User: The target is endoribonuclease L-PSP from Alphaproteobacteria, possibly one domain of it, and the binder is a nanobody, numbered sequentially along its chain.
Target sequence: MSPASKSKQVIGGANIEGLPISLAVKFGDLVFVSGTVAFDDEDRIVTGGIGAETLQTFRNIEKVLASAGCSLADILKVNVILSDSGDFDQFNAVYKTLFPKNPPARVTMAARLTIDARIEVDVVAGIGAGG
Starting nanobody: QVQLQESGGGLEQPGGSLRLSCATSGVTGITLALGWYRQAPGKQRELVATFIFQRGRKYADFVEGRFTISRDNAKNTVYLQMNGLRPEDTAVYYCHAVVLELETLETENYWGQGTQVTVSS

Predicted starting complex, target first:
């Protein structure tokens, strides 16, 4: 075992086009995924309201997690920011479908986002945590 | 093997328009950035416009709303629509991609061969 196994591993670069953000950071068995919004493959926020944005946001997170050998089942903590607290019930109904068993710890809050979107999510996952 | 192939350059009059295309192939990882840089003779290569994964579009200040970046993932193509062309837009325009390679978890930069845009003075 080398000392490097206990150091921060940046995934996706730390400074893409001048942005000081890593796509994700791995430390030991933990994976920290940066705030993610509902961009589609053509870099537009999906239409259809909070339900559609929730699904797309978690699809985007799943892609990042896969690069680290994780799936949604490995998520330990979810941080949710809604731009409108009135979306909570619809968000939560869709969220339940993503985590039918042993849901992760979660915080949900309302705040103005820096991107014009209804939801931004970051997560912490543990490699192998889902089973 | 990631490959980027530009097209659509040419000669145009001031105020005119051109549409640049970049066909992409061979991407097996996550594309973190995909867009356009330019280089005029004797000058540094500079960003024009790019998509950044999870952050949307970024344009250089000199674009001043004249250029629009777009993509069509069904065709694996990124476009730069250039309107209101000026003589100072004369340059070689390069397609650029930053890719997270899933096998190594390292980022790699890829460049096309470039396409010449010339705007008469």
């Amino acid at each position: 075992m080398s000392p490097a196994s206990k150091s921060k591993q940046v995934i996706g670069g730390a400074n893409i086009e001048g942005l000081p953000i890593s796509l994700a950071v791995k430390f030991g068995d933990l994976v920290f995924v940066s705030g993610t919004v509902a961009f589609d493959d053509e870099d537009r926020i999906v239409t259809g309201g909070i339900g559609a944005e929730t699904l797309q946001t978690f699809r985007n997170i799943e892609k990042v997690l896969a690069s680290a050998g994780c799936s949604l089942a490995d998520i330990l903590k979810v941080n949710v920011i809604l731009s409108d607290s009135g979306d909570f019930d619809q968000f939560n109904a869709v969220y339940k479908t993503l985590f039918p068993k042993n849901p992760p710890a979660r915080v949900t809050m309302a705040a103005r986002l820096t991107i014009d979107a209804r939801i931004e999510v970051d997560v912490v996952a543990g490699i192998g945590a889902g089973g | 093997q990631v490959q980027l192939q530009e097209s659509g350059g040419g000669l145009e009059q001031p105020g005119g328009s051109l549409r640049l295309s970049c066909a992409t192939s061979g991407v097996t990882g996550i594309t973190l950035a995909l867009g356009w840089y330019r280089q005029a003779p004797g000058k540094q290569r500079e960003l024009v416009a790019t998509f950044i994964f999870q952050r949307g579009r970024k344009y250089a200040d000199f674009v001043e709303g004249r250029f629009t970046i777009s993509r069509d993932n069904a065709k694996n193509t990124v476009y730069l629509q250039m309107n209101g062309l000026r003589p100072e837009d004369t340059a070689v325009y390069y397609c650029h991609a930053v890719v997270l390679e899933l096998e190594t978890l390292e980022t790699e930069n890829y460049w096309g061969q470039g396409t010449q845009v010339t705007v008469s003075s």
Structures and outcomes alike are computed: each effect is inferred from how a structure prediction model scores the interface, not measured. The first variant combines T31I, L32I and F53L. What do the old residues do?

Advisor: In CDR1, T31 has no steady target contact, while L32 rests on target G12 and I16. In CDR2, F53 covers target L23. Computed binding goes up, so this triple replacement becomes the template. I32 and L53 keep the contacts of the residues they replace, and I31 still touches nothing. Nearby, binder R55 gains a salt bridge with target E120, a plausible contribution, but the gain can't be assigned to any one replacement.

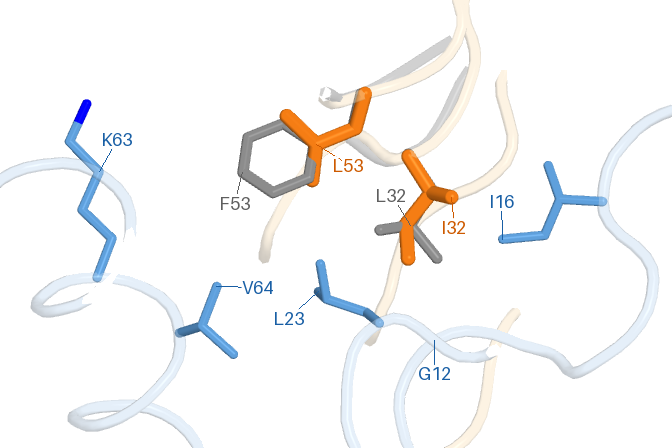
L32I and F53L in close-up near target residues G12, I16, L23, K63 and V64, with old side chains gray, new ones orange and the target blue. Dashes in these pictures mark polar contacts in a single prediction; the discussion ignores those that don't recur across predictions.

User: What about Q54M, alone, in CDR2?

Advisor: Q54 lies against target T36, and its side chain hydrogen-bonds to the backbone of V37. The variant comes out behind in the prediction, and the template stays as it is. M54 reaches T36, F39 and N60 instead. Methionine can't replace the lost hydrogen bond, which may outweigh the extra contact.

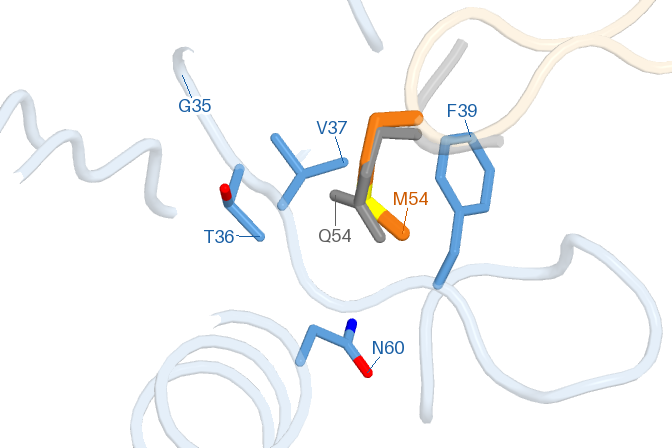
Q54M in close-up near target residues G35, T36, V37, F39 and N60.

User: Next is I32L with K58Y and T107S, across all three CDRs.

Advisor: I32 sits on target G12 and I16, the K58 side chain hydrogen-bonds to the backbone of E17, and T107 in CDR3 rests on G12. Together the replacements are predicted to be harmful, so the template is kept. L32 holds the same two contacts. Y58 turns to L19 and gives up the bond to E17, and the smaller S107 only grazes G12 and G13. Those weaker contacts fit the result, but the trio doesn't show which replacement matters most.

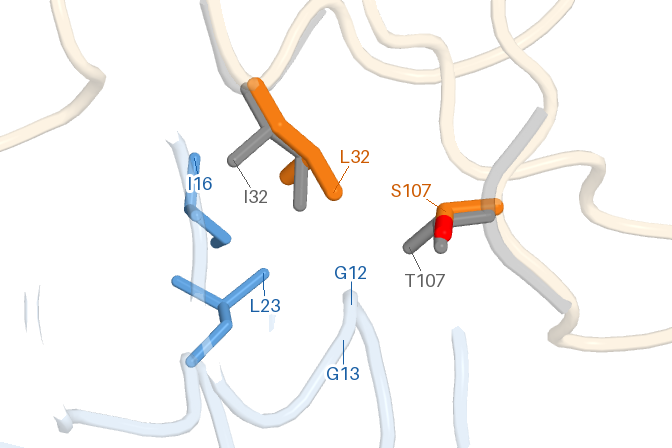
I32L and T107S in close-up near target residues G12, G13, I16 and L23.

User: Then three neighbours in CDR2 change at once: L53Y, Q54N and R55L.

Advisor: L53 covers target L23, and Q54 has its T36 and V37 contacts. R55 touches L19 and I115, hydrogen-bonds to the backbone of G35 and forms the salt bridge with E120. Predicted affinity is lower, and the template doesn't change. Y53 does reach L23, V64 and the backbone of N60, and N54 hydrogen-bonds around G35, T36 and V37. L55, though, is left with I21 alone. Leucine has no charge to pair with E120, a likely cost despite the new contacts next door.

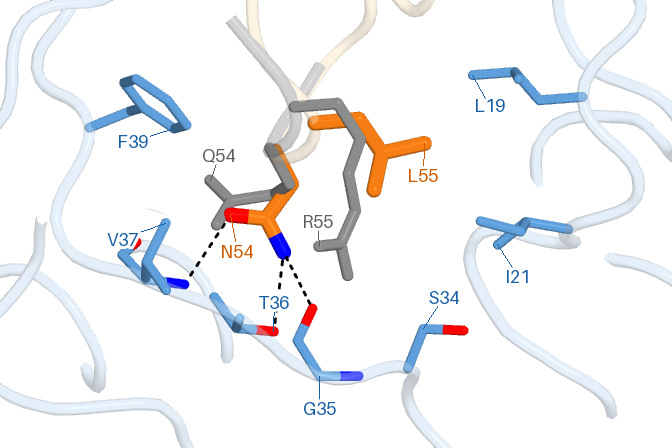
Q54N and R55L in close-up near target residues L19, I21, S34, G35, T36, V37 and F39.

User: Does an aromatic residue suit position 55 better? This variant is R55F with V98I.

Advisor: R55 again brings its salt bridge to E120, its hydrogen bond to G35 and its packing on L19 and I115. V98, in CDR3, has no steady contact. This pair also ranks behind the template, which carries on unchanged. F55 lies on L19, I21 and S34, and I98 now meets E17, while L100 and L102 in CDR3 lose their contacts with I11 and S67. Phenylalanine adds bulk but no charge, so losing the pairing with E120 may again count, though V98I could contribute.

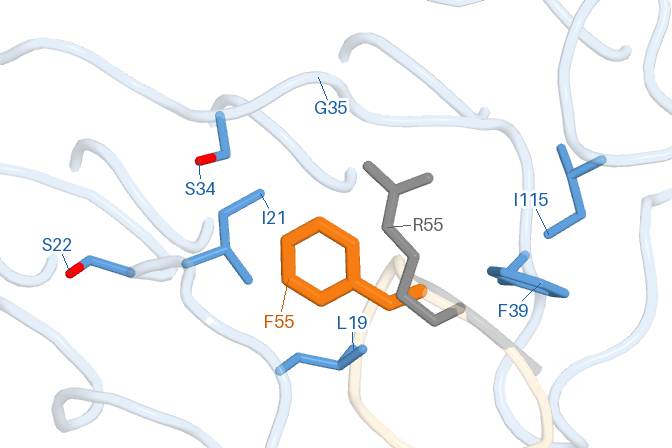
R55F in close-up near target residues L19, I21, S22, S34, G35, F39 and I115.

User: How does T104A in CDR3 fare?

Advisor: T104 has no steady contact with the target. The replacement is predicted to be harmless, with computed binding about level, and the template is retained. A104 touches nothing either, which fits a position away from the interface.

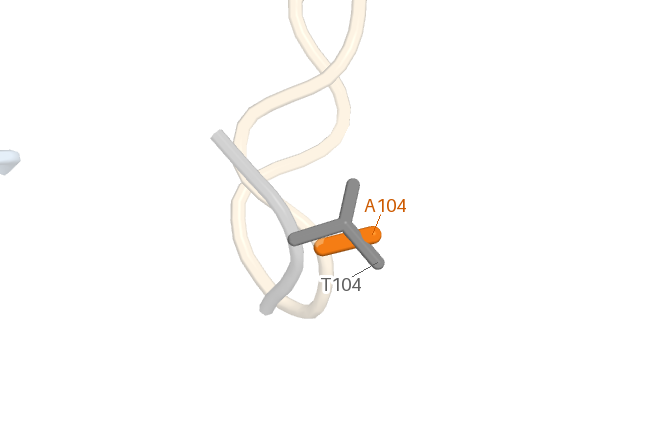
T104A in close-up, with no target residue near enough to be drawn.

User: And R57S, in CDR2?

Advisor: R57 only skims target E42, D43 and R44, so its positive charge has both acidic and basic neighbours. The prediction barely moves, and the template stands. S57 makes no steady contact. The arginine's opposing charge effects may roughly cancel. As with T104A, the side-chain hydrogen bond between binder N73 and target D41 disappears, apparently at little cost.

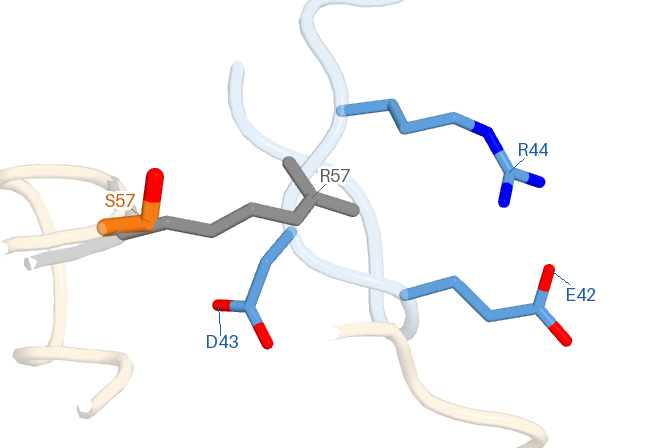
R57S in close-up near target residues E42, D43 and R44.

User: Now F51R together with Q54G, both in CDR2.

Advisor: F51 lies against target D43, and Q54 holds T36 and the backbone of V37. Computed binding goes down sharply, and the template is kept. The model no longer places the nanobody reliably, so there are no new contacts to interpret. Glycine has no side chain to replace Q54's contacts, but the pair doesn't reveal which replacement does the damage.

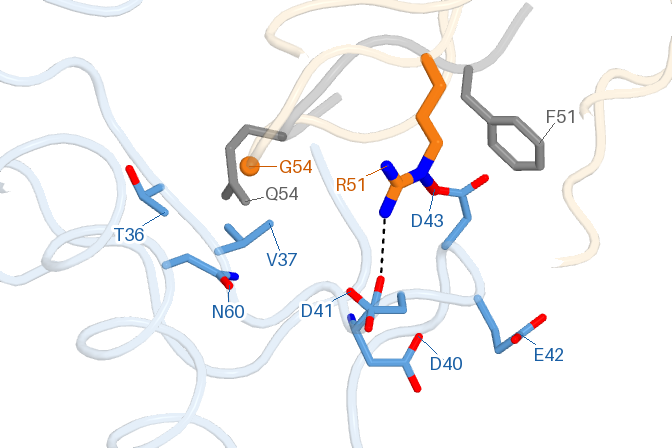
F51R and Q54G in close-up near target residues T36, V37, D40, D41, E42, D43 and N60.

User: Q54M returns, this time beside L53W. What happens?

Advisor: L53 covers L23, and Q54 makes its usual contacts with T36 and V37. The pair comes out ahead in the prediction and becomes the new template. W53 spans L23 and V64, while M54 lies along T36, V37, F39 and N60. The large aromatic ring probably adds nonpolar contact. Q54M falls behind when made alone, so its value seems to depend on its neighbour; L53W alone is untested.

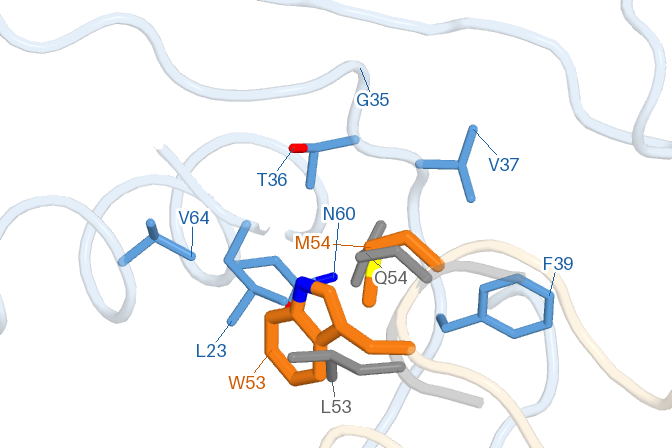
L53W and Q54M in close-up near target residues L23, G35, T36, V37, F39, N60 and V64.

User: Moving to CDR3, the next variant is L105I with T107G.

Advisor: L105 rests on target S67, and T107 grazes G12 and G13. Predicted affinity is lower, leaving the template in place. I105 shifts to Q9 and I11 and gains a backbone-to-backbone hydrogen bond with G12, while G107 still only grazes the same glycines. Elsewhere, I30 loses L23 and L102 loses S67. These shifts may offset the gains, but the contacts give no clear cause.

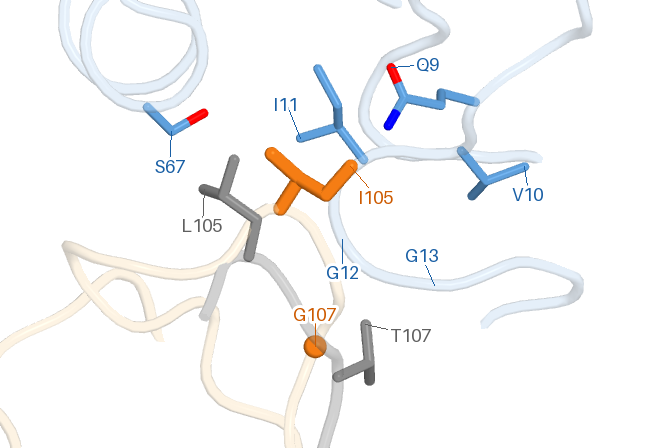
L105I and T107G in close-up near target residues Q9, V10, I11, G12, G13 and S67.

User: I30V and L100Q come next, one in CDR1 and one in CDR3.

Advisor: I30 sits against target L23 and K63, and L100 against I11 and G12. The pair is predicted to be strongly harmful, and the template remains. The shorter V30 loses all steady contact. Q100 keeps I11 and G12 and even adds a hydrogen bond to the backbone of G12. Still, a polar side chain is a poor match for greasy I11, so either replacement could be responsible.

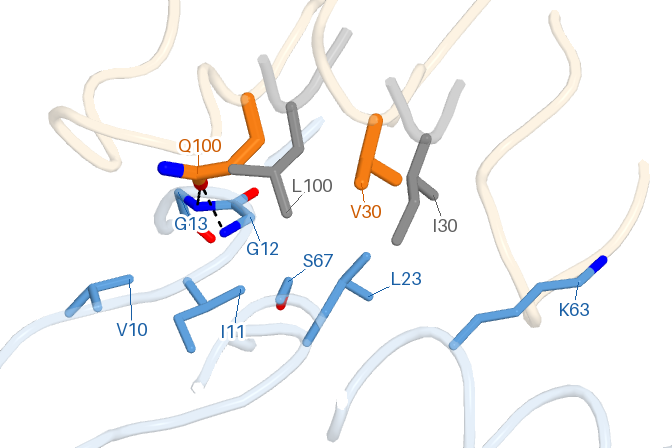
I30V and L100Q in close-up near target residues V10, I11, G12, G13, L23, K63 and S67.

User: Position 57 comes up again, now as R57A.

Advisor: In this template, R57 has its positive charge close to that of target R44. Computed binding goes up, and R57A is carried forward. A57 touches nothing, while R55 regains L19 and framework residue R71 gains E42. Relief from like charges may help, but R57S removed the same charge from an earlier template without benefit, so charge alone isn't a full explanation.

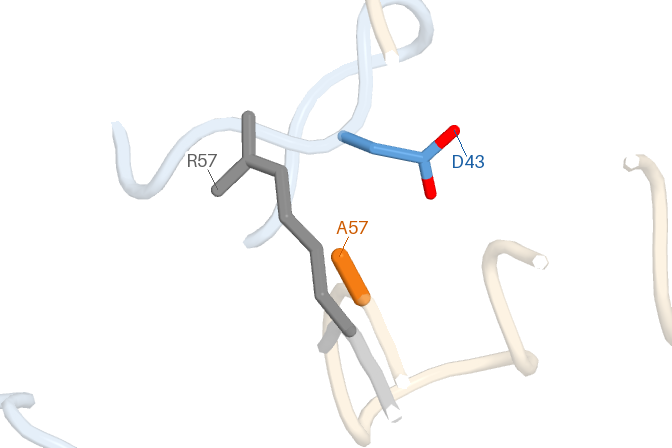
R57A in close-up near target residue D43.

User: What does E101D do in CDR3?

Advisor: E101 has no steady target contact. Its replacement makes essentially no difference to the prediction, and the template is unchanged. D101 also stays clear of the target and keeps the negative charge, so a flat result is unsurprising.

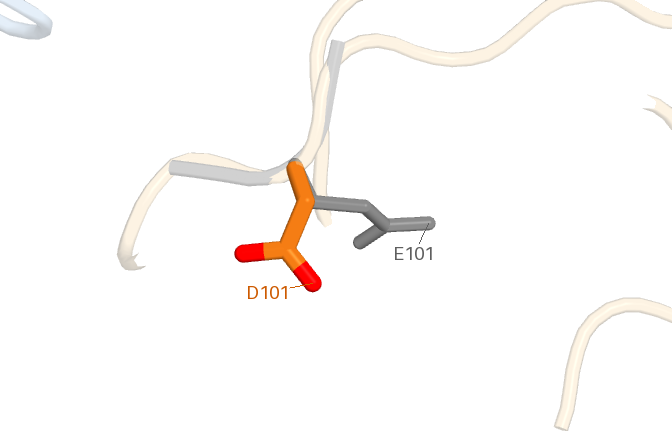
E101D in close-up, with no target residue near enough to be drawn.

User: Next, G29S in CDR1 is paired with V99I in CDR3.

Advisor: Neither G29 nor V99 steadily touches the target. The pair is nonetheless predicted to be helpful, and it becomes the template. S29 and I99 make no contact themselves. W53 gains N60, and L105 gains a backbone-to-backbone hydrogen bond with G12. Any benefit is presumably indirect, and the contacts don't show how it arises.

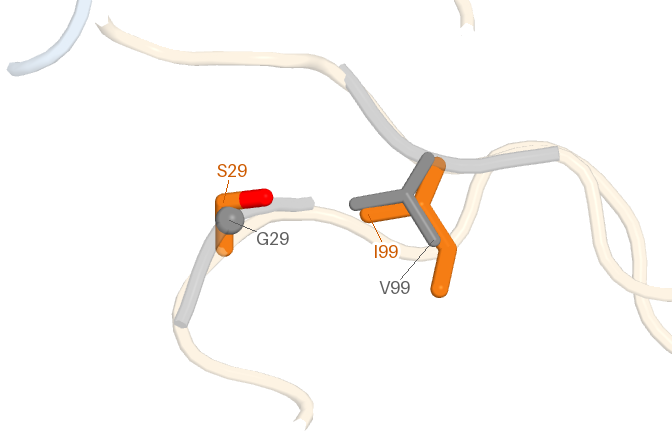
G29S and V99I in close-up, with no target residue near enough to be drawn.

User: And V98M, L100S and L105T, all in CDR3?

Advisor: V98 packs against target I16 and L100 against I11. L105 touches I11 and S67 and shares the backbone bond with G12. This variant falls far behind, so the template survives. M98 keeps I16, but S100 merely brushes I11 and G12, and T105 retains only I11. Swapping two leucines for smaller, more polar residues probably strips away nonpolar contact, though the three effects can't be separated.

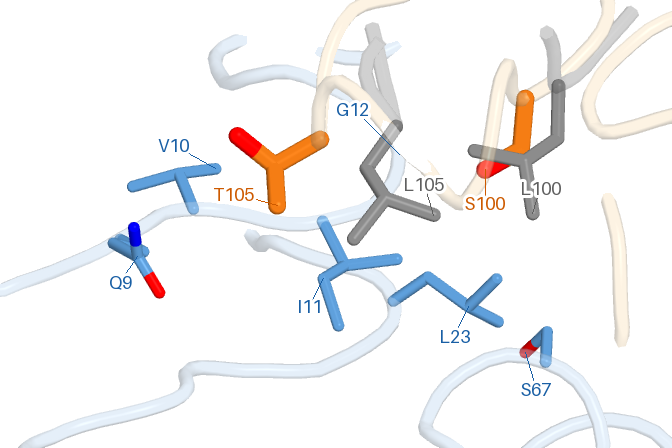
L100S and L105T in close-up near target residues Q9, V10, I11, G12, L23 and S67.

User: Which sequence stands at the end, and what does this target want from a binder?

Advisor: The best design is the template that includes G29S and V99I, and its computed binding is far higher than that of the starting nanobody.
Final nanobody: QVQLQESGGGLEQPGGSLRLSCATSGVTSIIIALGWYRQAPGKQRELVATFIWMRGAKYADFVEGRFTISRDNAKNTVYLQMNGLRPEDTAVYYCHAVILELETLETENYWGQGTQVTVSS

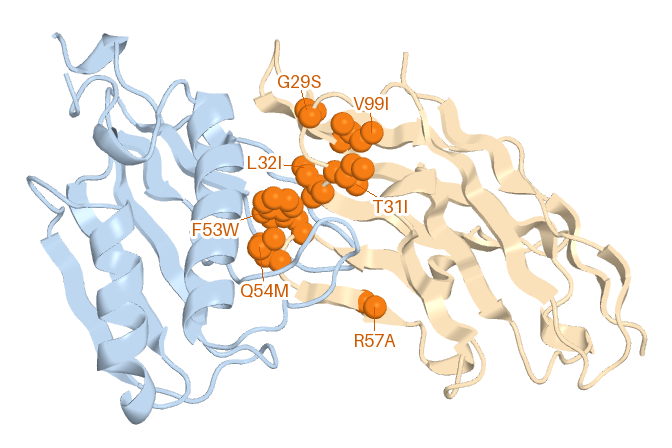
The whole final complex, with the target pale blue, the binder pale orange and the side chains that differ from the start shown as orange spheres.

The predictions favor a nonpolar surface across CDR1 and CDR2. I30 and I32 cover L23, G12 and I16, and W53 spans L23, N60 and V64. M54 looks useful beside W53, not beside L53. In CDR3, leucine is favored at 100 and 105, against I11 and S67; every replacement tried there ranks lower, though always in company. V98 and T107 carry the same doubt.

Charge matters at the edges. Arginine is the best choice tried at 55, where leucine and phenylalanine both lose ground in combinations. K58 suits E17, and R71 pairs with D43, although R71 itself is never varied. Position 57 needs no arginine: serine is neutral and alanine helps, in different templates.

What to avoid, on these predictions, is polar residues at 100, uncharged ones at 55, and F51R with Q54G. Positions 101 and 104 tolerate the small changes tried, while 29, 31 and 99 improve the prediction only as parts of combinations, without touching the target.